# Substitutions in a nanobody against a bacterial polyhydroxyalkanoic acid system protein

Target sequence: MATINKTFQTTASAMEMRHYIDTKILPQPALKPLLEKVTWSENTLYINSKLGDGHIILRDNEVEILIELTLFGSMAKKTLESAIDKEFKQLKS

Starting nanobody (VHH): QVQLVESGGGLVQAGDSLRLSCAASGRTFSLKFMGWFRQAPGKERERVASINASSGITDYADSVKGRFTISRDNAKRTLYLQMNTLKPEDTAVYYCAALDRSIRVYWGQGTQVTVSS

Predicted complex (target, then binder):
């Protein structure tokens, strides 16, 4: 079983990050066919998808991402890690 | 639809090399990822190696890094697994797998690899 575990430091607050995720990331058309369920609980986003399940924890100046990939999703691990890096590096500026 | 057929398995001795082939047919242009998985007797199926069809980026299980190499020949629509320095622990049925753009999974029927000491 494969796991993605990443932590990013950011100048953004948890509130700014939640707004960005809700308005810029989650509405992306490429994600809609993959995502089965997305649920906010305070500053934690819980994600269920065809490739795996996980969560994103938002704190002031920090984003923690944990995804447990399915057997199939493991084929995409490095591709998913690269996409996550690219997306969350954009938030530093 | 995509069909996957593995070949190249067999009985070898520890330290030997073996190359597995996976012939892909059908709508292979829709494939996004391909990989090799294996299942030893009494164990769960596990990922051995994978390759991104667009970027060519590869990934390996820790247990095979440095010994196994995944590659493919687009002209022949064939995925390969070069297995060097084989160990008895590598004994398993090896499966070719692919994931298309619609997140559909395709499996081959498997090829047996047996490594004796």

The site on the polyhydroxyalkanoic acid system protein centred on a helical stretch from L71 to T79, with P33, L34 and the loop residues K50 and L51 alongside. Target M75 was surrounded by binder F33, F37, S50, A97 and L99, while the binder's framework covered target L71 and S74. CDR2 met target K78 and T79, and CDR3 reached target L34, K50 and F72.

Residues are numbered sequentially along each chain, without an antibody scheme, and all substitutions are in the binder. Every structure and every verdict on binding came from computation, with nothing measured.

## 1. L99I+I103E

The predicted effect of L99I+I103E was strongly negative. In the starting design, these CDR3 residues lay against the target, L99 on M75 and I103 on L34 and K50. With both replaced, no reliable complex emerged. Branching at 99 may have fitted poorly, or a carboxylate at 103 may have been costly beside a leucine, but the two could not be separated.

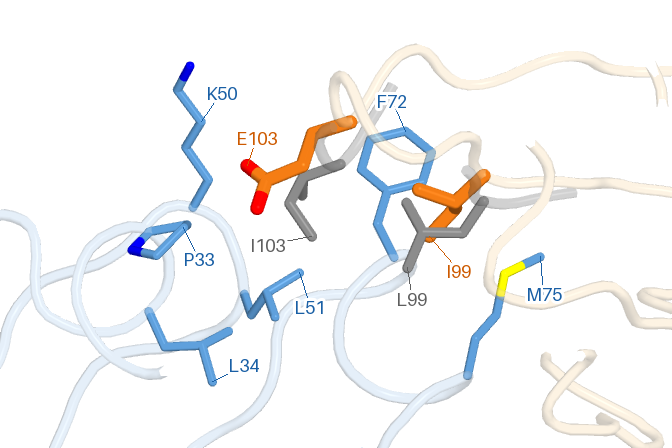
L99I+I103E near target L34, K50, F72 and M75, with old side chains in gray, new ones in orange and target residues in blue. Dashes in these pictures mark polar contacts in a single prediction; only those that persist from model to model count as bonds in the text.

## 2. T58E

T58E had essentially no predicted effect, and the starting design was retained. This CDR2 position hydrogen-bonded to target K78 through its backbone both before and after, which probably explains why the side chain made little difference.

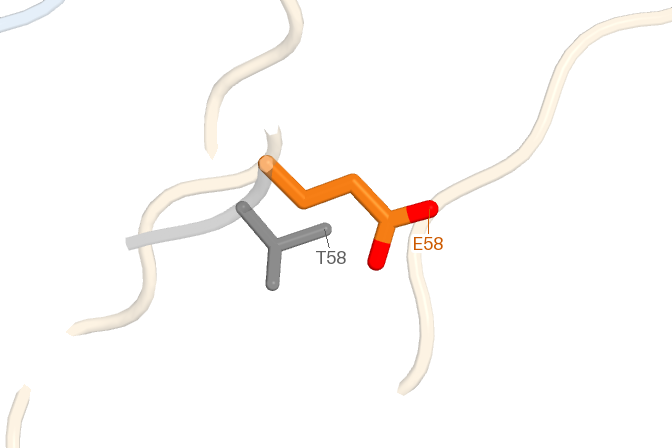
T58E, with no target residue near enough to be drawn.

## 3. F33Y

For F33Y, the predicted effect was sharply negative. The CDR1 phenylalanine had rested on target M75, A76 and T79, whereas the tyrosine variant could not be placed with confidence. Only a hydroxyl had been added, so this largely nonpolar patch seemed to lack either room or a hydrogen-bond partner for it.

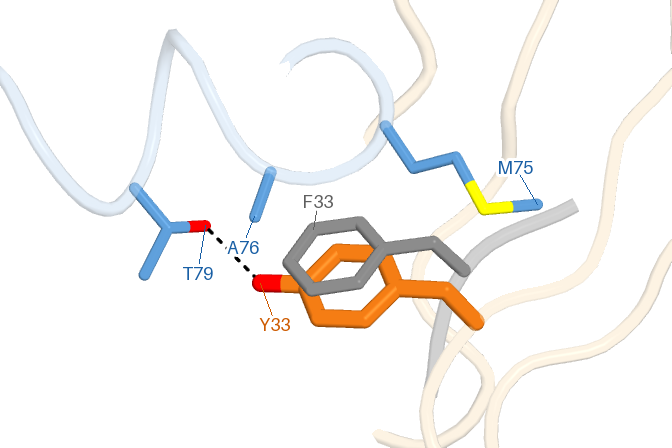
F33Y beside target M75, A76 and T79.

## 4. F33R+I103V

F33R+I103V had a large negative predicted effect. The ring on target M75, A76 and T79 became a flexible, charged chain, and the residue against target L34 and K50 was shortened. No dependable binding geometry remained. Given the tyrosine result, I suspected position 33, though this pair alone could not establish that.

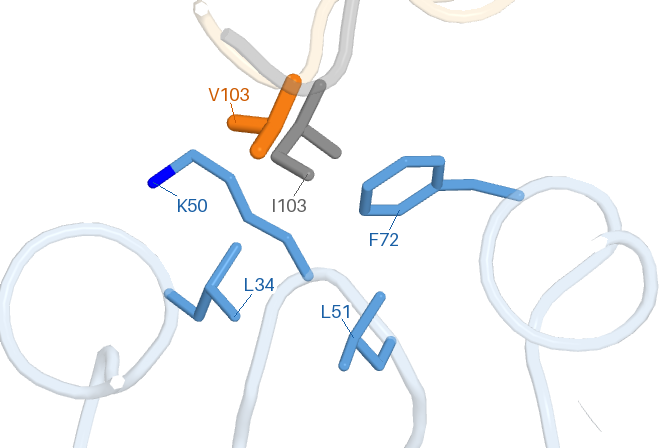
The I103V substitution near target L34, K50, L51 and F72.

## 5. N52D

The predicted effect of N52D was positive, and it became the best design so far. In CDR2, aspartate preserved asparagine's hydrogen bond to target T79, although the backbone bond from binder T58 to target K78 disappeared. A carboxylate may accept a hydrogen bond from threonine more strongly than an amide does, but the contacts alone did not account for the gain.

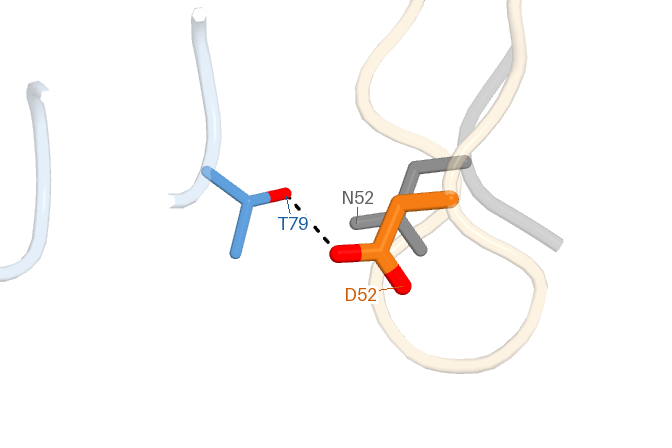
N52D next to target T79.

## 6. T58Y+D59E

Relative to the N52D design, T58Y+D59E was markedly negative in its predicted effect. Binder T58 had only grazed target K78, while D59 lay against it, and the double variant gave no trustworthy complex. Glutamate conserved the charge at 59, so its extra length or the bulk of Y58 may have been at fault.

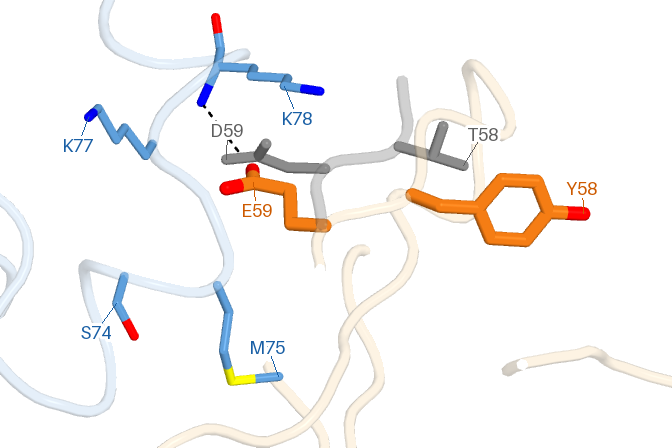
T58Y+D59E with target S74, M75, K77 and K78.

## 7. I103G

I103G was about neutral in the prediction and was not adopted. Isoleucine had been sitting on target K50 and L51, whereas glycine merely brushed L34 and K50. Binder L99 moved from target F72 and M75 to L51, and backbone hydrogen bonds formed from binder S102 to target K50 and binder T58 to target K78. This rearrangement may have compensated for the missing side chain.

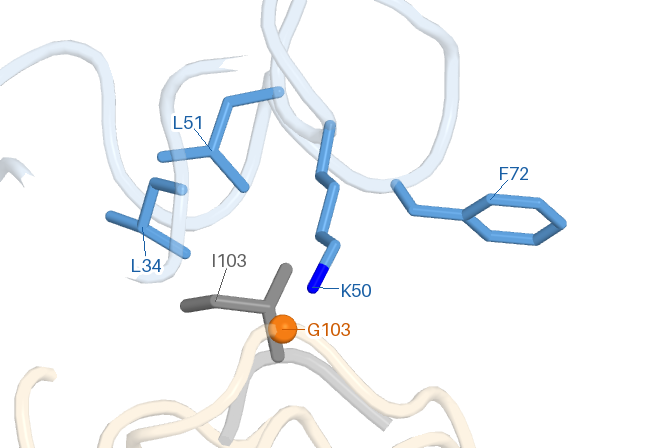
I103G near target L34, K50, L51 and F72.

## 8. D59P

With D59P came a strongly negative predicted effect. The aspartate had lain against target K78, and with proline there was no credible placement of the binder. Proline removes both the charge and the backbone NH, so it may have disturbed the strand as well as the attraction to lysine.

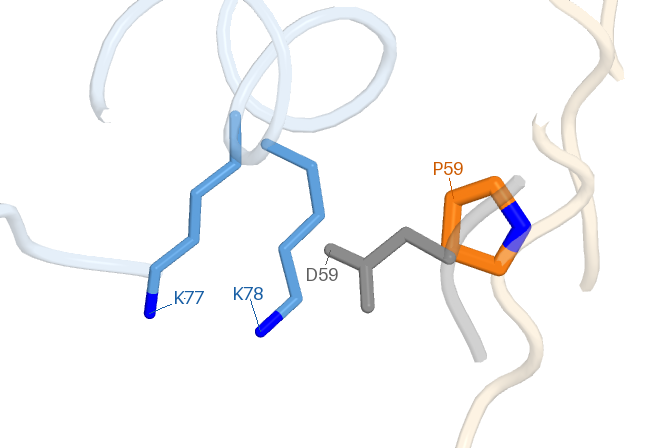
D59P beside target K77 and K78.

## 9. V105P

V105P had a positive predicted effect and joined N52D in the best design so far. Valine and proline both rested on target F72, so no new partner explained the improvement. Proline rings often sit well against aromatic faces, and the restricted backbone may also have steadied this end of CDR3.

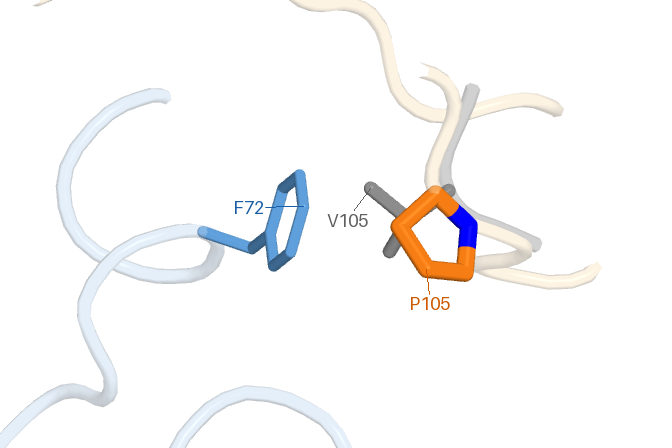
V105P against target F72.

## 10. S102M

The prediction for S102M was effectively unchanged from the N52D+V105P design, so serine stayed. This CDR3 residue went from skimming target K50 to hydrogen-bonding with it through the backbone. The methionine side chain itself found no substantial contact, consistent with the lack of benefit.

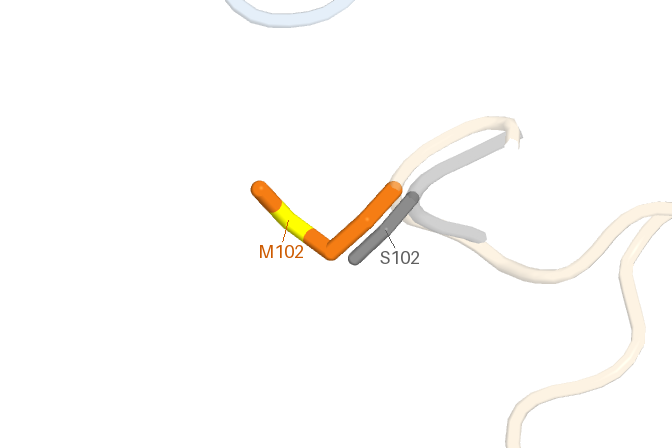
S102M, with no target residue within drawing range.

## 11. Y106N

For Y106N, the predicted effect was negative. Both residues made only glancing contact with target F72, which left the loss unexplained at the interface. The tyrosine may have helped support the conformation of CDR3.

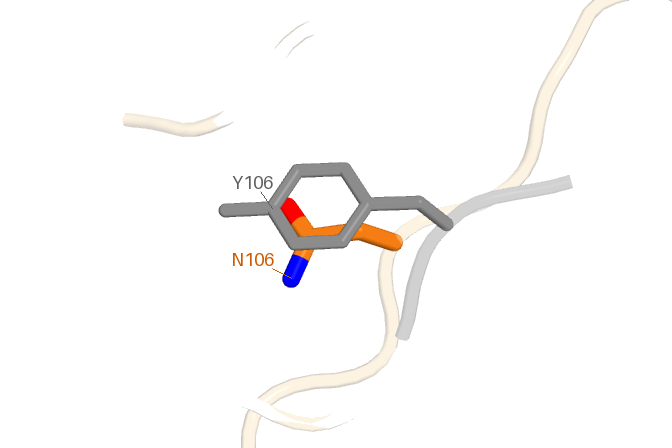
Y106N, shown without target residues because none lay close enough.

## 12. F33I+D52T

The predicted effect was heavily negative for F33I+D52T. I33 still reached target M75 and A76 but no longer T79, and T52 lacked the hydrogen bond that aspartate had made to T79. Binder L99 also came off target M75, and binder W107 off target L71. Both substitutions weakened the modelled hold on T79, and either could have loosened the wider interface.

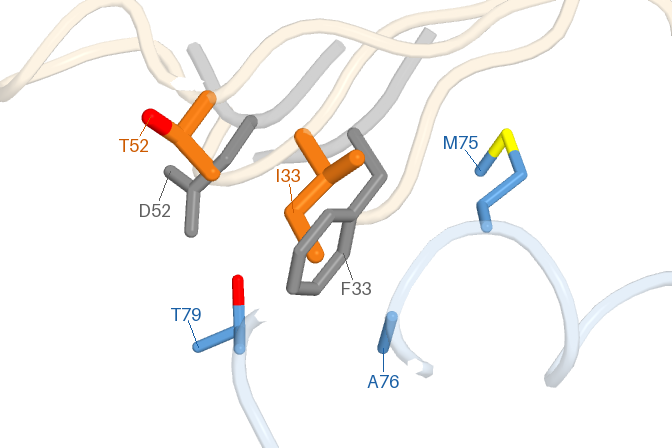
F33I+D52T with target M75, A76 and T79.

## 13. I103V

On its own, I103V had a negligible predicted effect and was not carried forward. Valine covered target L34, K50 and L51 as isoleucine did, so the extra carbon seemed dispensable. This strengthened the case against F33R in design 4, although the background now differed.

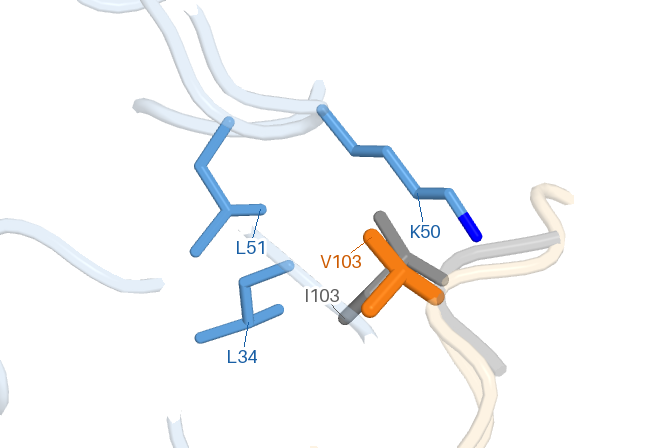
I103V against target L34, K50 and L51.

## 14. S102M+I103Y

Together, S102M+I103Y gave a positive predicted effect, and both entered the best design so far. Y103 kept isoleucine's contacts with target L34, K50 and L51 and extended to P33. M102 also settled on target P33, where serine had only grazed K50. An aromatic ring suits such a surface of proline, leucines and lysine methylenes. Since S102M alone had been neutral, the gain probably required the tyrosine, possibly in cooperation with methionine.

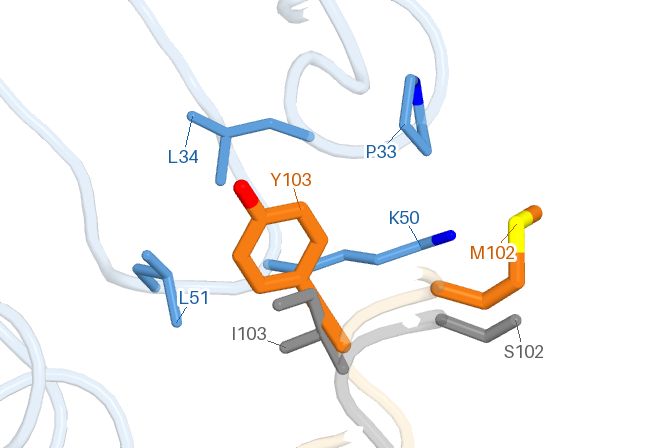
S102M+I103Y with target P33, L34, K50 and L51.

## 15. G35A+Y103R

G35A+Y103R produced a steeply negative predicted effect. In CDR1, A35 pressed on target M75, which glycine had scarcely reached. R103 retained target L34 and K50 but lost P33 and L51, and binder M102 also left P33. The new methyl may have crowded M75, or arginine may have been a poor match for a greasy patch bearing a lysine. Neither was tested separately.

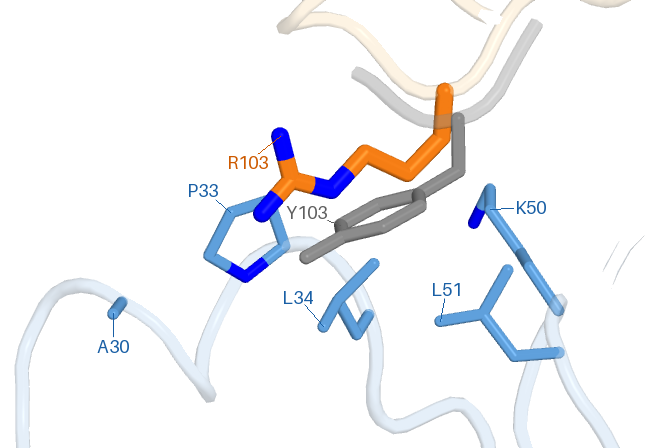
The Y103R substitution near target P33, L34, K50 and L51.

## 16. Y103W

The predicted effect of Y103W was negative. Tryptophan touched the same target residues as tyrosine, P33, L34, K50 and L51, so the contacts offered no clear reason. Perhaps the larger indole fitted less comfortably, or the tyrosine hydroxyl had been useful.

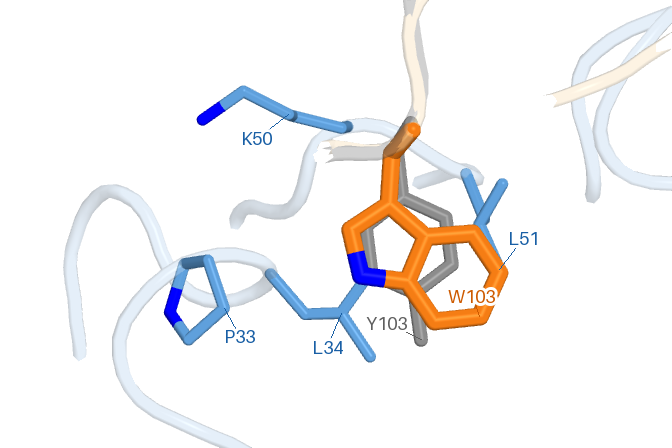
Y103W against target P33, L34, K50 and L51.

## 17. I57T

I57T left the prediction about where it was, and isoleucine was retained. Both side chains lay against target K78 from CDR2, suggesting that a smaller, more polar branched residue could serve equally well beside this lysine.

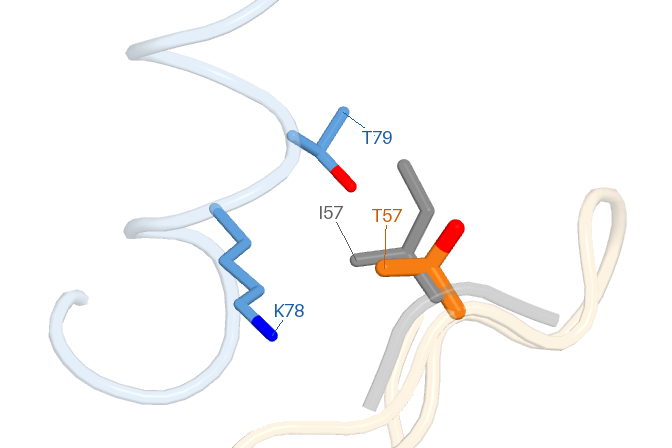
I57T beside target K78 and T79.

## The overall best design

Design 14, carrying N52D+S102M+I103Y+V105P, was the best overall. Its interface was modelled with confidence, and its predicted binding was far better than that of the starting nanobody.

Final sequence: QVQLVESGGGLVQAGDSLRLSCAASGRTFSLKFMGWFRQAPGKERERVASIDASSGITDYADSVKGRFTISRDNAKRTLYLQMNTLKPEDTAVYYCAALDRMYRPYWGQGTQVTVSS

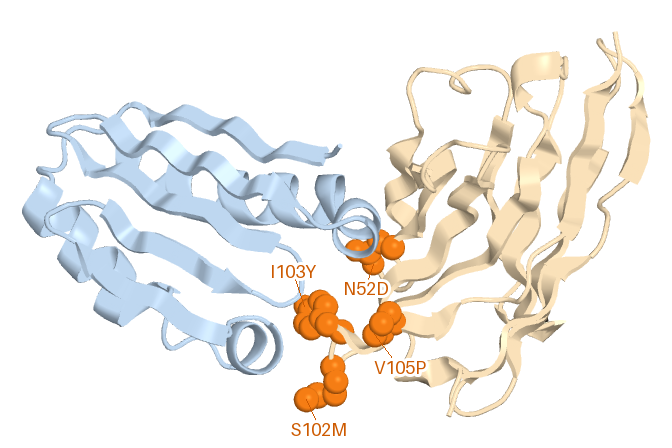
The whole final complex, with the target pale blue, the binder pale orange and side chains that differ from the start as orange spheres.

## What this target wants from a binder

The predictions favor a largely nonpolar cradle for target L71, F72 and M75, built from binder F33, F37, A97, L99, P105 and W107. Phenylalanine at 33 looks especially important, since every design replacing it fared far worse, even with tyrosine. Proline is preferred to valine at 105, and Y106 is worth keeping despite its marginal contact.

On the polar side, they favor binder D52 hydrogen-bonding to target T79, and D59 beside target K78. Binder 57 tolerates threonine and 58 tolerates glutamate, but proline at 59 and the T58Y+D59E pair are best avoided.

Over target P33, L34, K50 and L51, the preferred arrangement is binder Y103 with M102. Valine or glycine at 103 was no better than isoleucine, and tryptophan fell short of tyrosine. Charged residues there appeared only in strongly unfavorable pairs, with L99I or G35A, so the predictions argue against those combinations without showing which member was responsible.